The binder in this study covers a mostly greasy surface of its target, where strands, one side of a helix and several proline-rich loops come together. Exposed hydrophobic and aromatic side chains dominate, with a few charged residues and open backbone groups among them. The target is an SgcJ/EcaC family oxidoreductase from Actinomycetes, and the sequence shown may be one domain of it.

Target sequence: MDSSTERAEREVRLAVARLMSAADRLDLEEFVAMFHADADFHNPIGMVSRGRDEIRSLHEKLYSPTPPPGFPTFTDAASTGGVQAVRVLRQDVAIVDWHWTQTGARADEKEWPPREGTNTTVWTRDEGGEWRVAAWRDKDFPPGFDRPPGH

The starting binder is a small protein of 71 residues built from three helices.

Starting binder: MPDPYRLSKRQRRALLANIDQFEPGYRPAIREIVAASEAGRSGSLSEPLRYYAAMLRRWAAIFFVSPDDPD

Co-folded model of the target and the binder:
Amino acid sequence: MDSSTERAEREVRLAVARLMSAADRLDLEEFVAMFHADADFHNPIGMVSRGRDEIRSLHEKLYSPTPPPGFPTFTDAASTGGVQAVRVLRQDVAIVDWHWTQTGARADEKEWPPREGTNTTVWTRDEGGEWRVAAWRDKDFPPGFDRPPGH
Amino acid sequence: MPDPYRLSKRQRRALLANIDQFEPGYRPAIREIVAASEAGRSGSLSEPLRYYAAMLRRWAAIFFVSPDDPD
């Protein structure tokens, strides 16, 4: 019989995979549904979104299949990377660290350089057994950001 | 050579119009970056502010009006 910690880790890894899949498919409503109703979302440039409605509003333009001129589009983007760590703090609370790399994002007539970042999320399981994000902290780095100057 | 830290007029306007969506601790940095860009002195920003300016420049398009937004 699996321990409660092993079961929680297995369950939250499946939930992370669902969220990653929704993001890769640009499925806005599936993506938003992976968050608690009062989730606390901090994006890489310091914007704060609280709750599903604000999270949806932030991502509506980014997930659009027909973005206006000048908007980034991720339609042809590819993401690699994955979960770096899962820390089960309680049978219904986990922290997930995630590293990602994305290529093929475009804005206007130009492909963006490859993008890389990290993400830390706090997941909680509700009484129905569904794991959802309670807190989201994203960091997006330009190429070479983590190298010391002059080396 | 293009200044990778300089914000366009459209980007500066969009950031200032949406500044309340940022954590309060970020707002002074955003205002400083916008002012430096208007003055043509983005290259004189501190290294942390130059990094943040590059991030803002890359992501500012998320504030642009979409076809479905009201004017």
């Amino acid at each position: 019989m699996d321990s409660s910690t092993e079961r929680a880790e297995r369950e939250v890894r499946l939930a992370v995979a669902r969220l990653m899949s929704a993001a890769d498919r640009l499925d806005l409503e599936e993506f938003v549904a992976m968050f608690h109703a009062d989730a606390d979302f901090h994006n890489p440039i310091g914007m704060v979104s609280r709750g599903r409605d604000e999270i949806r509003s932030l991502h509506e333009k980014l997930y659009s299949p027909t973005p206006p001129p000048g908007f980034p589009t991720f339609t042809d983007a590819a993401s690699t990377g994955g979960v770096q760590a899962v820390r089960v703090l309680r049978q219904d609370v986990a922290i997930v660290d995630w590293h990602w790399t994305q290529t093929g994002a475009r804005a206007d007539e130009k492909e963006w350089p490859p993008r890389e970042g990290t993400n830390t999320t706090v997941w909680t399981r509700d009484e129905g057994g569904e794991w959802r994000v309670a807190a989201w902290r994203d960091k997006d780095f330009p190429p070479g950001f983590d190298r010391p100057p002059g080396h | 050579m293009p200044d990778p830290y300089r914000l366009s007029k459209r980007q500066r306007r969009a950031l200032l119009a949406n500044i309340d969506q940022f954590e309060p601790g970020y707002r002074p940095a955003i205002r400083e970056i916008v002012a430096a860009s208007e003055a043509g002195r983005s290259g004189s920003l501190s290294e942390p502010l130059r990094y943040y300016a590059a991030m803002l420049r890359r992501w500012a398009a998320i504030f642009f009006v979409s076809p479905d937004d009201p004017d």

On the target, L58, K61 and L62 lie on the helix. H42, N43, G46, M47, V48, R115, K139 and D140 are on strands, while P44, I45, P68, F71, P72, F74, W112 and F141 to P143 belong to loops. Helix 3 of the binder supplies most of the contacts. The end of helix 1, the loop after it and the start of helix 2 supply the rest.

Each candidate adds mutations to the parent, the best design so far, and replaces it only if it is predicted to bind better. Both the structures and the verdicts are computed: a prediction model's view of the interface, not a laboratory assay, decides every outcome.

## Candidate 1: Q21K, M55Q, W59F

Three binder positions change. Q21, at the end of helix 1, packs on target M47 and pairs backbone to backbone with V48. On helix 3, M55 touches P44, I45 and D140, while W59 spreads over I45, L62, F74, W112 and R115.

The candidate is predicted to bind better, so all three mutations are carried forward. K21 keeps the backbone pairing but loses M47. Q55 still packs on I45 and now hydrogen-bonds to D140, and F59 keeps I45 and W112. A likely contribution is the polar Q55 side chain, which can satisfy D140 in a way methionine cannot, though the three changes are not separated.

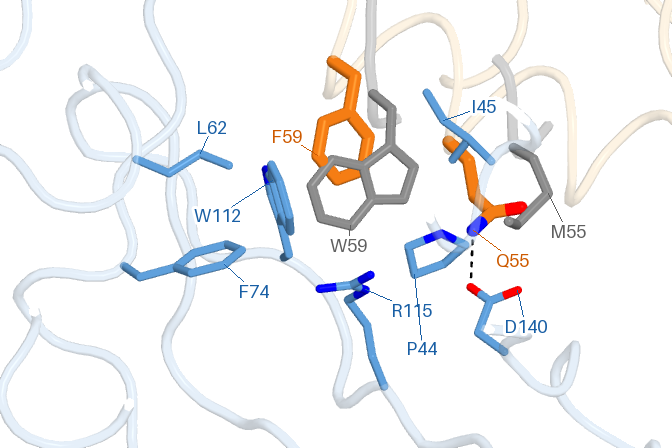
W59F and M55Q, with the old side chains in gray, the new ones in orange and target residues P44, I45, L62, F74, W112, R115 and D140 in blue. Dashes in these pictures mark polar contacts in a single prediction; only those that persist from model to model count as bonds in the text.

## Candidate 2: Y26R, I62A

Y26 opens helix 2, where it packs on target I45 and G46 and hydrogen-bonds to K139. I62, on helix 3, rests against P72.

Again the candidate comes out ahead in the prediction, and both mutations join the parent. R26 hydrogen-bonds to the backbone of P44 and still packs on G46, although it sits near the like-charged K139. The smaller A62 touches F71 and P72. Arginine's hydrogen bond to the target backbone may outweigh the nearby positive charge, but I62A could also be contributing.

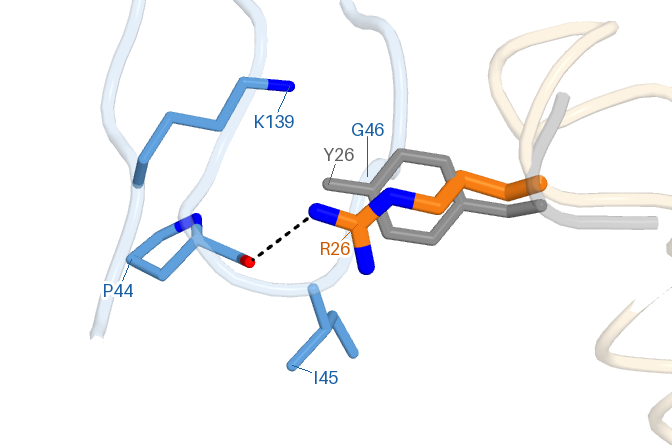
Y26R beside target residues P44, I45, G46 and K139.

## Candidate 3: E47P, F63Y, V65L

E47 begins helix 3 and makes only light contact with target F145. F63, further along that helix, packs on M47, L58 and L62. V65, in the loop that follows, has no steady contact with the target.

This is a better predicted binder than its parent, and all three mutations are kept. P47 makes no steady contact. Y63 holds the earlier hydrophobic neighbors and adds I45, while the backbone of L65 hydrogen-bonds to K61. Tyrosine keeps the aromatic ring that suits this greasy patch, a plausible but unisolated part of the gain.

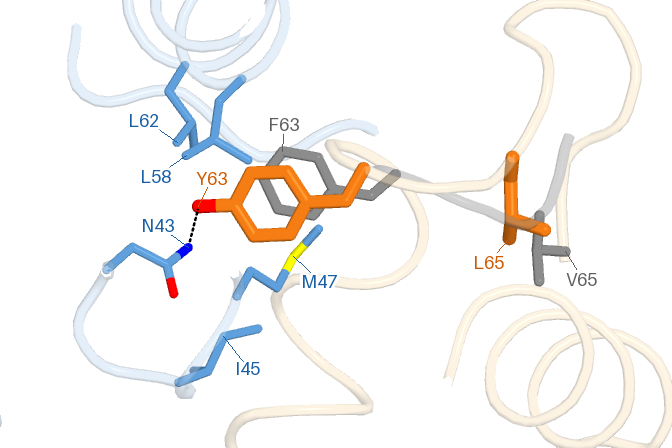
F63Y and V65L, drawn with target residues N43, I45, M47, L58 and L62.

## Candidate 4: R26A, P48A, Q55M

In the parent, R26 hydrogen-bonds to the backbone of target P44 and I45 and packs on G46. Q55 packs on I45 and hydrogen-bonds to D140. P48, near the start of helix 3, has no steady target contact.

Predicted binding is far weaker, and the parent stands. A26 touches nothing steadily, and M55 retains I45 but not the bond to D140. Binder residues E23 and Y51 also lose hydrogen bonds, to H42 and to the backbone of F141. The likely reason is the loss of polar side chains at 26 and 55, whose shares cannot be divided.

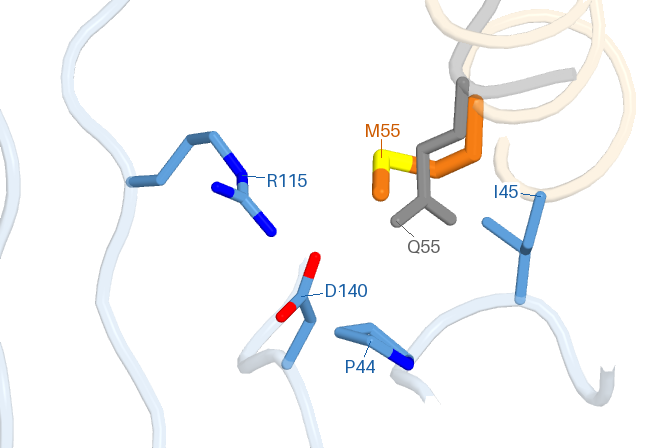
Q55M near target residues P44, I45, R115 and D140.

## Candidate 5: Q55R, Y63F

Q55 again starts with its packing on target I45 and its hydrogen bond to D140. Y63 packs on I45, M47, L58 and L62.

The pair is predicted to be deleterious, so neither mutation is carried forward. R55 forms a salt bridge with D140 but also comes close to R115, another positive charge. F63 keeps M47, L58 and L62 and loses I45. Repulsion from R115 may offset what the salt bridge brings, though Y63F changes at the same time.

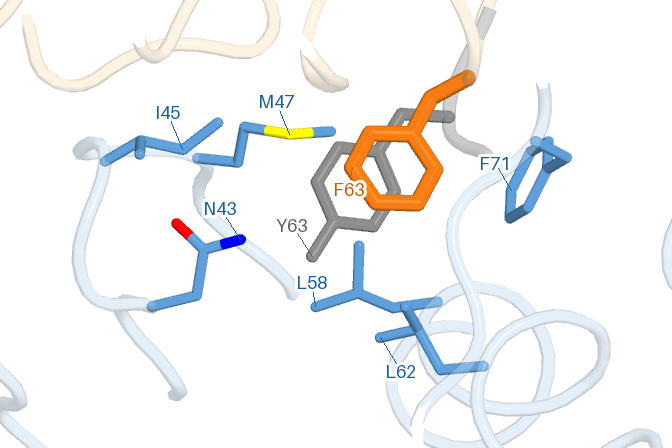
Y63F against target residues N43, I45, M47, L58, L62 and F71.

## Candidate 6: A62P, Y63F, L65I

A62 packs on target L62 and P72, and Y63 on I45, M47, L58 and L62. The backbone of L65 hydrogen-bonds to K61.

The prediction is neutral: this candidate and the parent are about equal, and the parent is retained. The binder shifts on the target. P62 meets F71 and P72, F63 reaches F71 and P72 while losing I45, and I65 loses steady contact. Y51 gives up its hydrogen bonds to D140 and the backbone of F141, but gains packing on W112. New hydrophobic contacts may compensate for the lost polar ones.

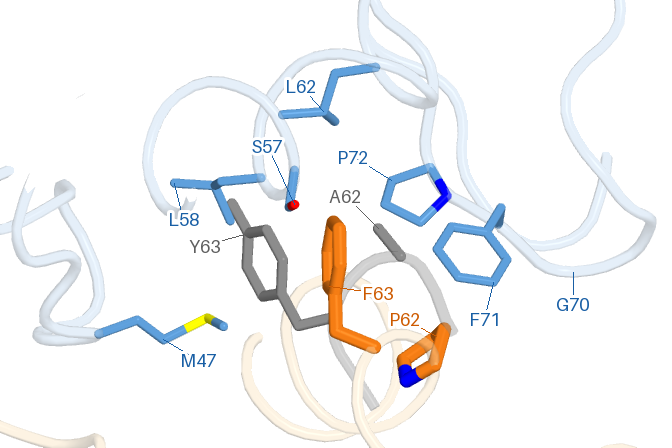
Y63F and A62P, with target residues M47, S57, L58, L62, G70, F71 and P72.

## Candidate 7: F22H, R58K, F59W

F22, in the loop after helix 1, packs on target I45 and M47. R58 packs on W112, and F59 on I45, L62, W112 and R115.

The candidate falls far behind in the prediction, leaving the parent in place. H22 touches G46 and M47 but not I45, and K58 keeps W112. W59 gains P72 and F74, so the contacts at that position do not explain the drop. One possible reason is that histidine, more polar than phenylalanine, suits the I45 and M47 patch less well. R26 also loses its hydrogen bond to the backbone of P44.

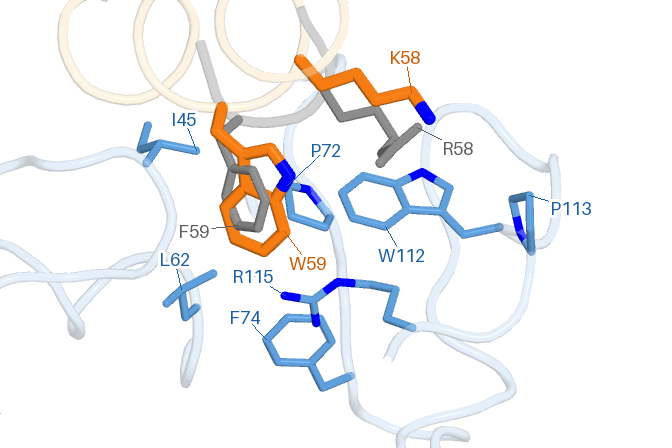
F59W and R58K among target residues I45, L62, P72, F74, W112, P113 and R115.

## Candidate 8: P48T, L56A, R58H

P48 lacks steady target contact, L56 only grazes I45, and R58 packs on W112.

The combination is a poorer predicted binder, and the parent is unchanged. The binder shifts. T48 reaches P142, A56 still only grazes I45, and H58 packs on A107, D108 and W112 while hydrogen-bonding to the backbone of G70. Against those gains, R26 loses its contacts with P44 and G46, and Y51 loses the backbone of F141. The new contacts may not repay the polar ones lost elsewhere.

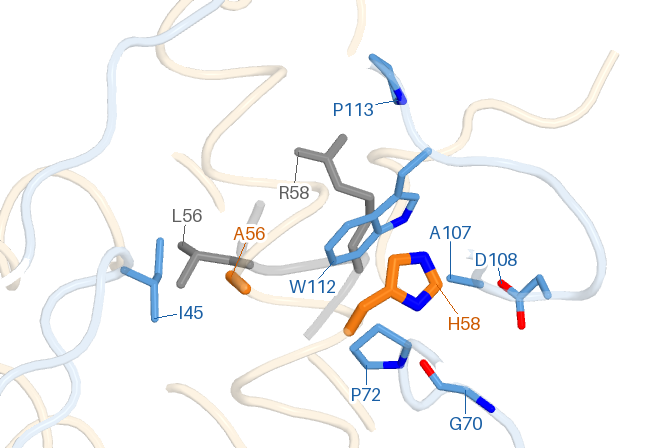
R58H and L56A, shown with target residues I45, G70, P72, A107, D108, W112 and P113.

## Candidate 9: F22L, F59L, Y63Q

All three parent residues are aromatic. F22 packs on target I45 and M47, F59 on I45, L62, W112 and R115, and Y63 on I45, M47, L58 and L62.

Predicted binding is far weaker, and none of the mutations is adopted. L22 touches G46 and M47, L59 keeps only I45 and W112, and Q63 packs on M47 and hydrogen-bonds to the backbone of L58. Replacing three aromatic rings probably leaves the greasy surface less well covered, but the damage cannot be assigned to one position.

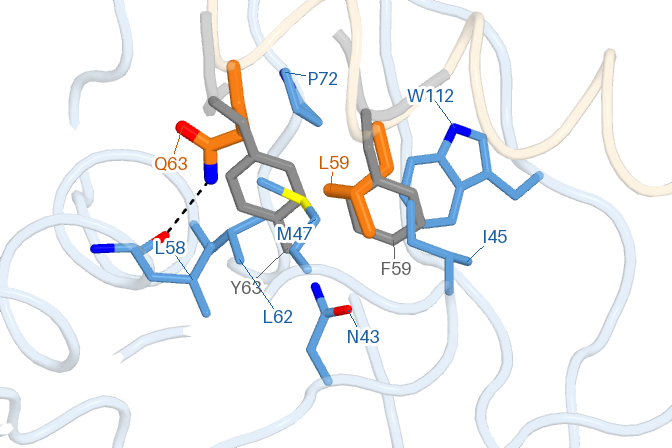
F59L and Y63Q facing target residues N43, I45, M47, L58, L62, P72 and W112.

## Candidate 10: E23Q, R58I, A62I

E23, in the loop after helix 1, hydrogen-bonds to target H42, pairs with G46 through its backbone and forms a salt bridge with K139. R58 packs on W112, and A62 on L62 and P72.

This version is predicted to bind worse than the parent, which carries on. Q23 keeps everything except the salt bridge. I58 adds A107, and I62 adds W112. The likeliest cost is at 23, because neutral glutamine cannot pair with the charge on K139, yet the other two mutations may also matter.

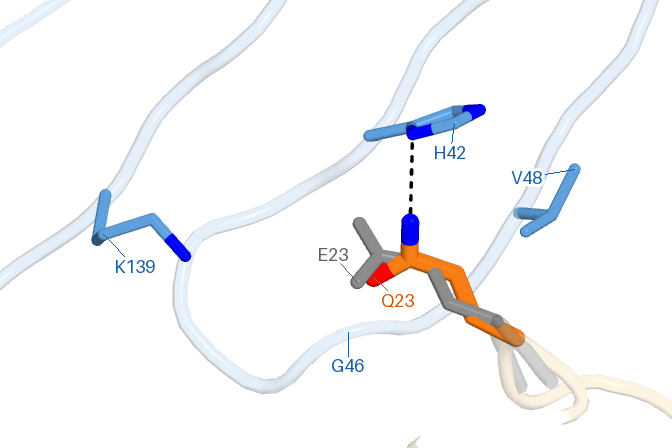
E23Q with target residues H42, G46, V48 and K139.

## Candidate 11: E23L, P48I, F59Y

E23 has the same hydrogen bonds and salt bridge as before, and P48 still lacks steady contact. F59 packs on target I45, L62, W112 and R115.

The mutations are predicted to be neutral together, so the parent keeps its place. L23 loses H42's hydrogen bond and K139's salt bridge but keeps the backbone pairing with G46. I48 packs on F145. Y59 hydrogen-bonds to R115 and drops L62. Tyrosine's aromatic ring and polar group may help balance the loss at 23.

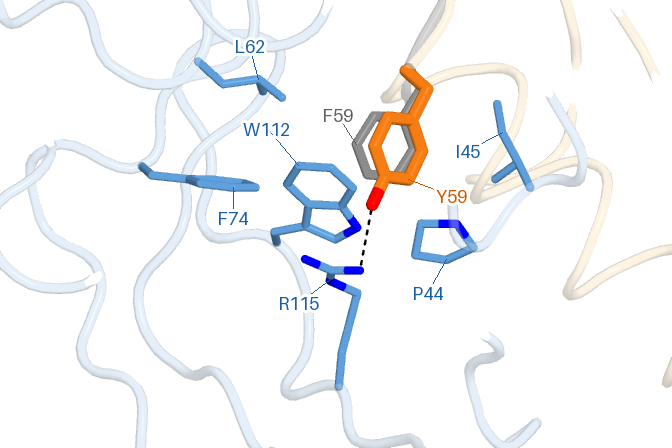
F59Y alongside target residues P44, I45, L62, F74, W112 and R115.

## Candidate 12: Y52W, A62M

On helix 3, Y52 packs on target I45 and hydrogen-bonds to its backbone. A62 sits against L62 and P72.

The candidate is predicted to bind far worse, and the parent is kept. W52 retains the hydrogen bond but not the packing. M62 reaches L62, F74, W112 and R115, yet the binder shifts, and F22 loses I45 while E23 loses H42. The added bulk of one or both side chains may disturb the fit.

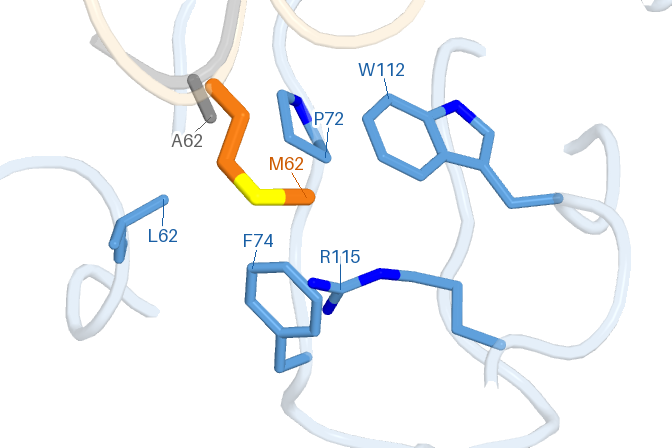
A62M near target residues L62, P72, F74, W112 and R115, with the old binder laid onto the new pose.

## Candidate 13: L56Y, F64L

L56 makes slight contact with target I45. F64, near the end of helix 3, packs on M47.

The result is a weaker predicted binder, so both mutations are set aside. Y56 packs on I45 and hydrogen-bonds to its backbone, while L64 hardly reaches M47. Elsewhere, F22 loses I45 and R26 loses G46. Leucine, smaller than phenylalanine and without its ring, may cover M47 less well, but that effect is not isolated from L56Y.

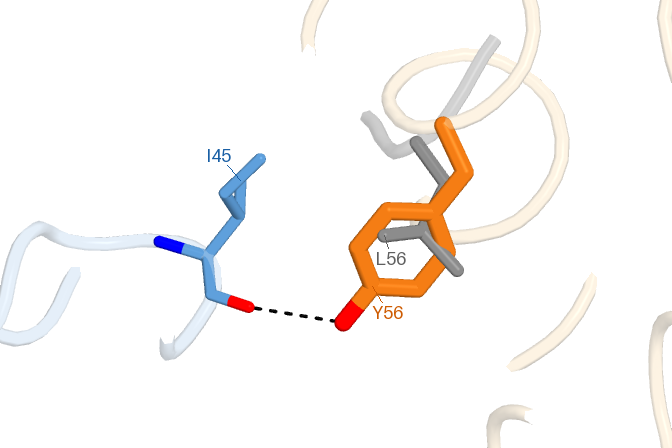
L56Y beside target residue I45.

## Candidate 14: R26V, Q55R, P67D

R26 hydrogen-bonds to the backbone of target P44 and I45, and Q55 to D140. P67, in the loop after helix 3, packs on P68 and F71.

Together these mutations are predicted to be deleterious, and the parent remains. V26 and D67 make no steady contact. R55 gains a salt bridge with D140 but again lies near R115. Valine's side chain cannot form the hydrogen bonds that arginine made, which is a probable part of the loss.

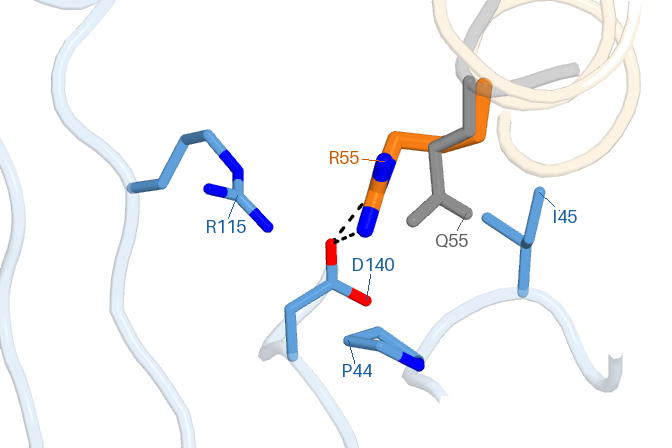
Q55R with target residues P44, I45, R115 and D140.

## Candidate 15: F22L, R26W, P67K

F22 packs on target I45 and M47, R26 bonds to the backbone of P44 and I45, and P67 rests on P68 and F71.

The candidate comes out far behind in the prediction, and the parent is not replaced. L22 exchanges I45 for G46, W26 packs only on K139, and K67 has no steady contact. Q55 also loses I45. Tryptophan is large, but it does not replace arginine's hydrogen bonds here, a likely contributor among three changes.

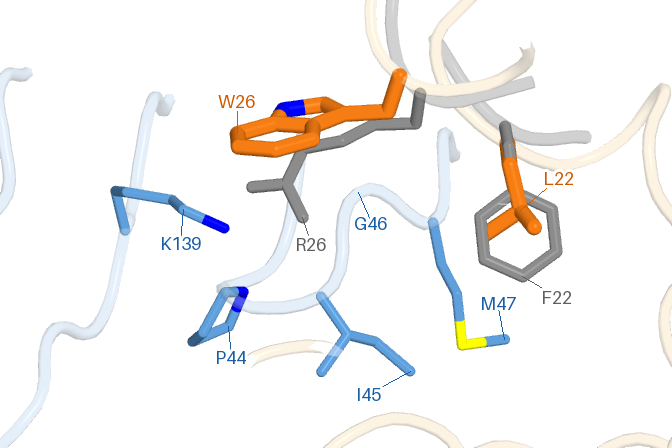
F22L and R26W around target residues P44, I45, G46, M47 and K139.

## Candidate 16: R26Y, Y51M, F59L

R26 keeps its usual role. Y51, on helix 3, hydrogen-bonds to target D140 and to the backbone of F141, and packs on D140, F141, P142 and P143. F59 packs on I45, L62, W112 and R115.

A large drop in predicted binding follows, and the parent stays. Y26 retains only G46, M51 packs on P142 and F145, and L59 loses L62 and R115. Methionine cannot reproduce tyrosine's hydrogen bonds, so lost polar contacts probably contribute, alongside the missing aromatic ring at 59.

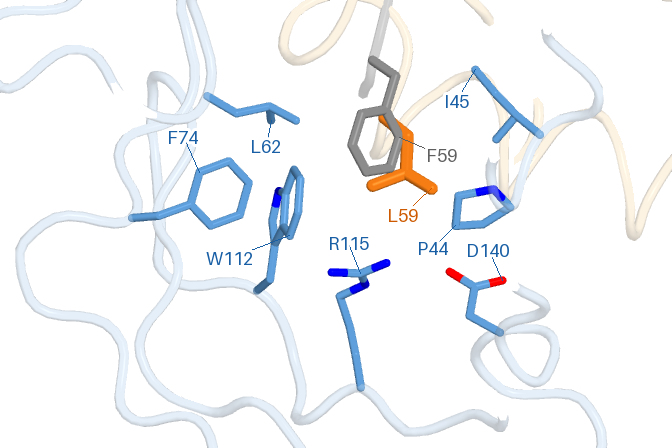
F59L among target residues P44, I45, L62, F74, W112, R115 and D140.

## Candidate 17: K21E, E23S, A61L

K21 pairs with target V48 through its backbone. E23 hydrogen-bonds to H42, pairs with G46 and forms a salt bridge with K139. A61, on helix 3, packs on F71.

This candidate is predicted to bind worse and is not carried forward. E21 keeps its backbone pairing, but S23 keeps only the one with G46, and L61 has no steady contact. Serine is short and uncharged, so losing the link to K139 is a plausible cost, with shares from 21 and 61 unresolved.

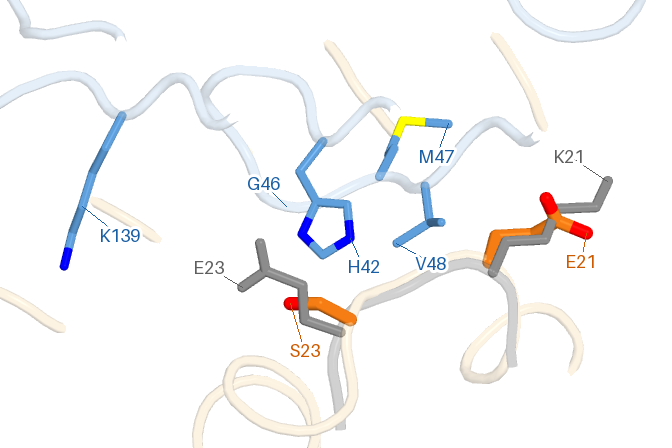
E23S and K21E with target residues H42, G46, M47, V48 and K139.

## The best design

The parent established by candidate 3 is the overall best, and it is predicted to bind far better than the starting binder. It carries Q21K, Y26R, E47P, M55Q, W59F, I62A, F63Y and V65L.

Final binder: MPDPYRLSKRQRRALLANIDKFEPGRRPAIREIVAASEAGRSGSLSPPLRYYAAQLRRFAAAYFLSPDDPD

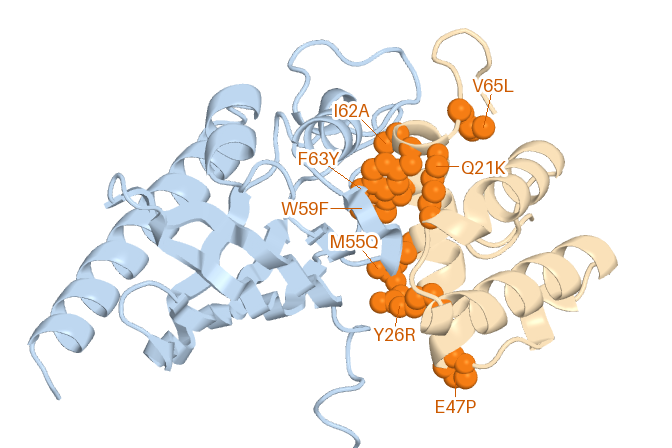
The whole final complex, with the target in pale blue, the binder in pale orange and the side chains that differ from the start as orange spheres.

## What this target wants from a binder

The predictions favor aromatic side chains over the greasy surface. At 59, phenylalanine is the best choice seen. Tyrosine appears in a neutral combination, while leucine and tryptophan appear only in much poorer ones. F22 also looks worth keeping, since every candidate with histidine or leucine there falls far behind. At 63, tyrosine or phenylalanine seems suitable, and glutamine is doubtful.

Polar side chains matter among those rings. Arginine at 26 can reach the backbone of target P44 and I45, and alanine, valine, tryptophan and tyrosine all do worse in their combinations. Glutamine at 55 suits D140 and I45. Methionine loses the bond to D140, and arginine brings a positive charge near R115. Y51 and Y52 combine packing with hydrogen bonds and are sensible to preserve.

E23 offers a negative charge to K139, but the evidence is mixed: glutamine and serine accompany losses, whereas leucine appears in a neutral set. At 62, small alanine is favored over isoleucine or methionine, and proline is tolerated in one combination. R58 is also safer left alone, although its contacts do not show why.

The main things to avoid are trading away polar anchors for bulk, adding positive charge near R115, and assuming that more contact means stronger predicted binding. Because most mutations were tested together, these are preferences to test one at a time, not settled rules.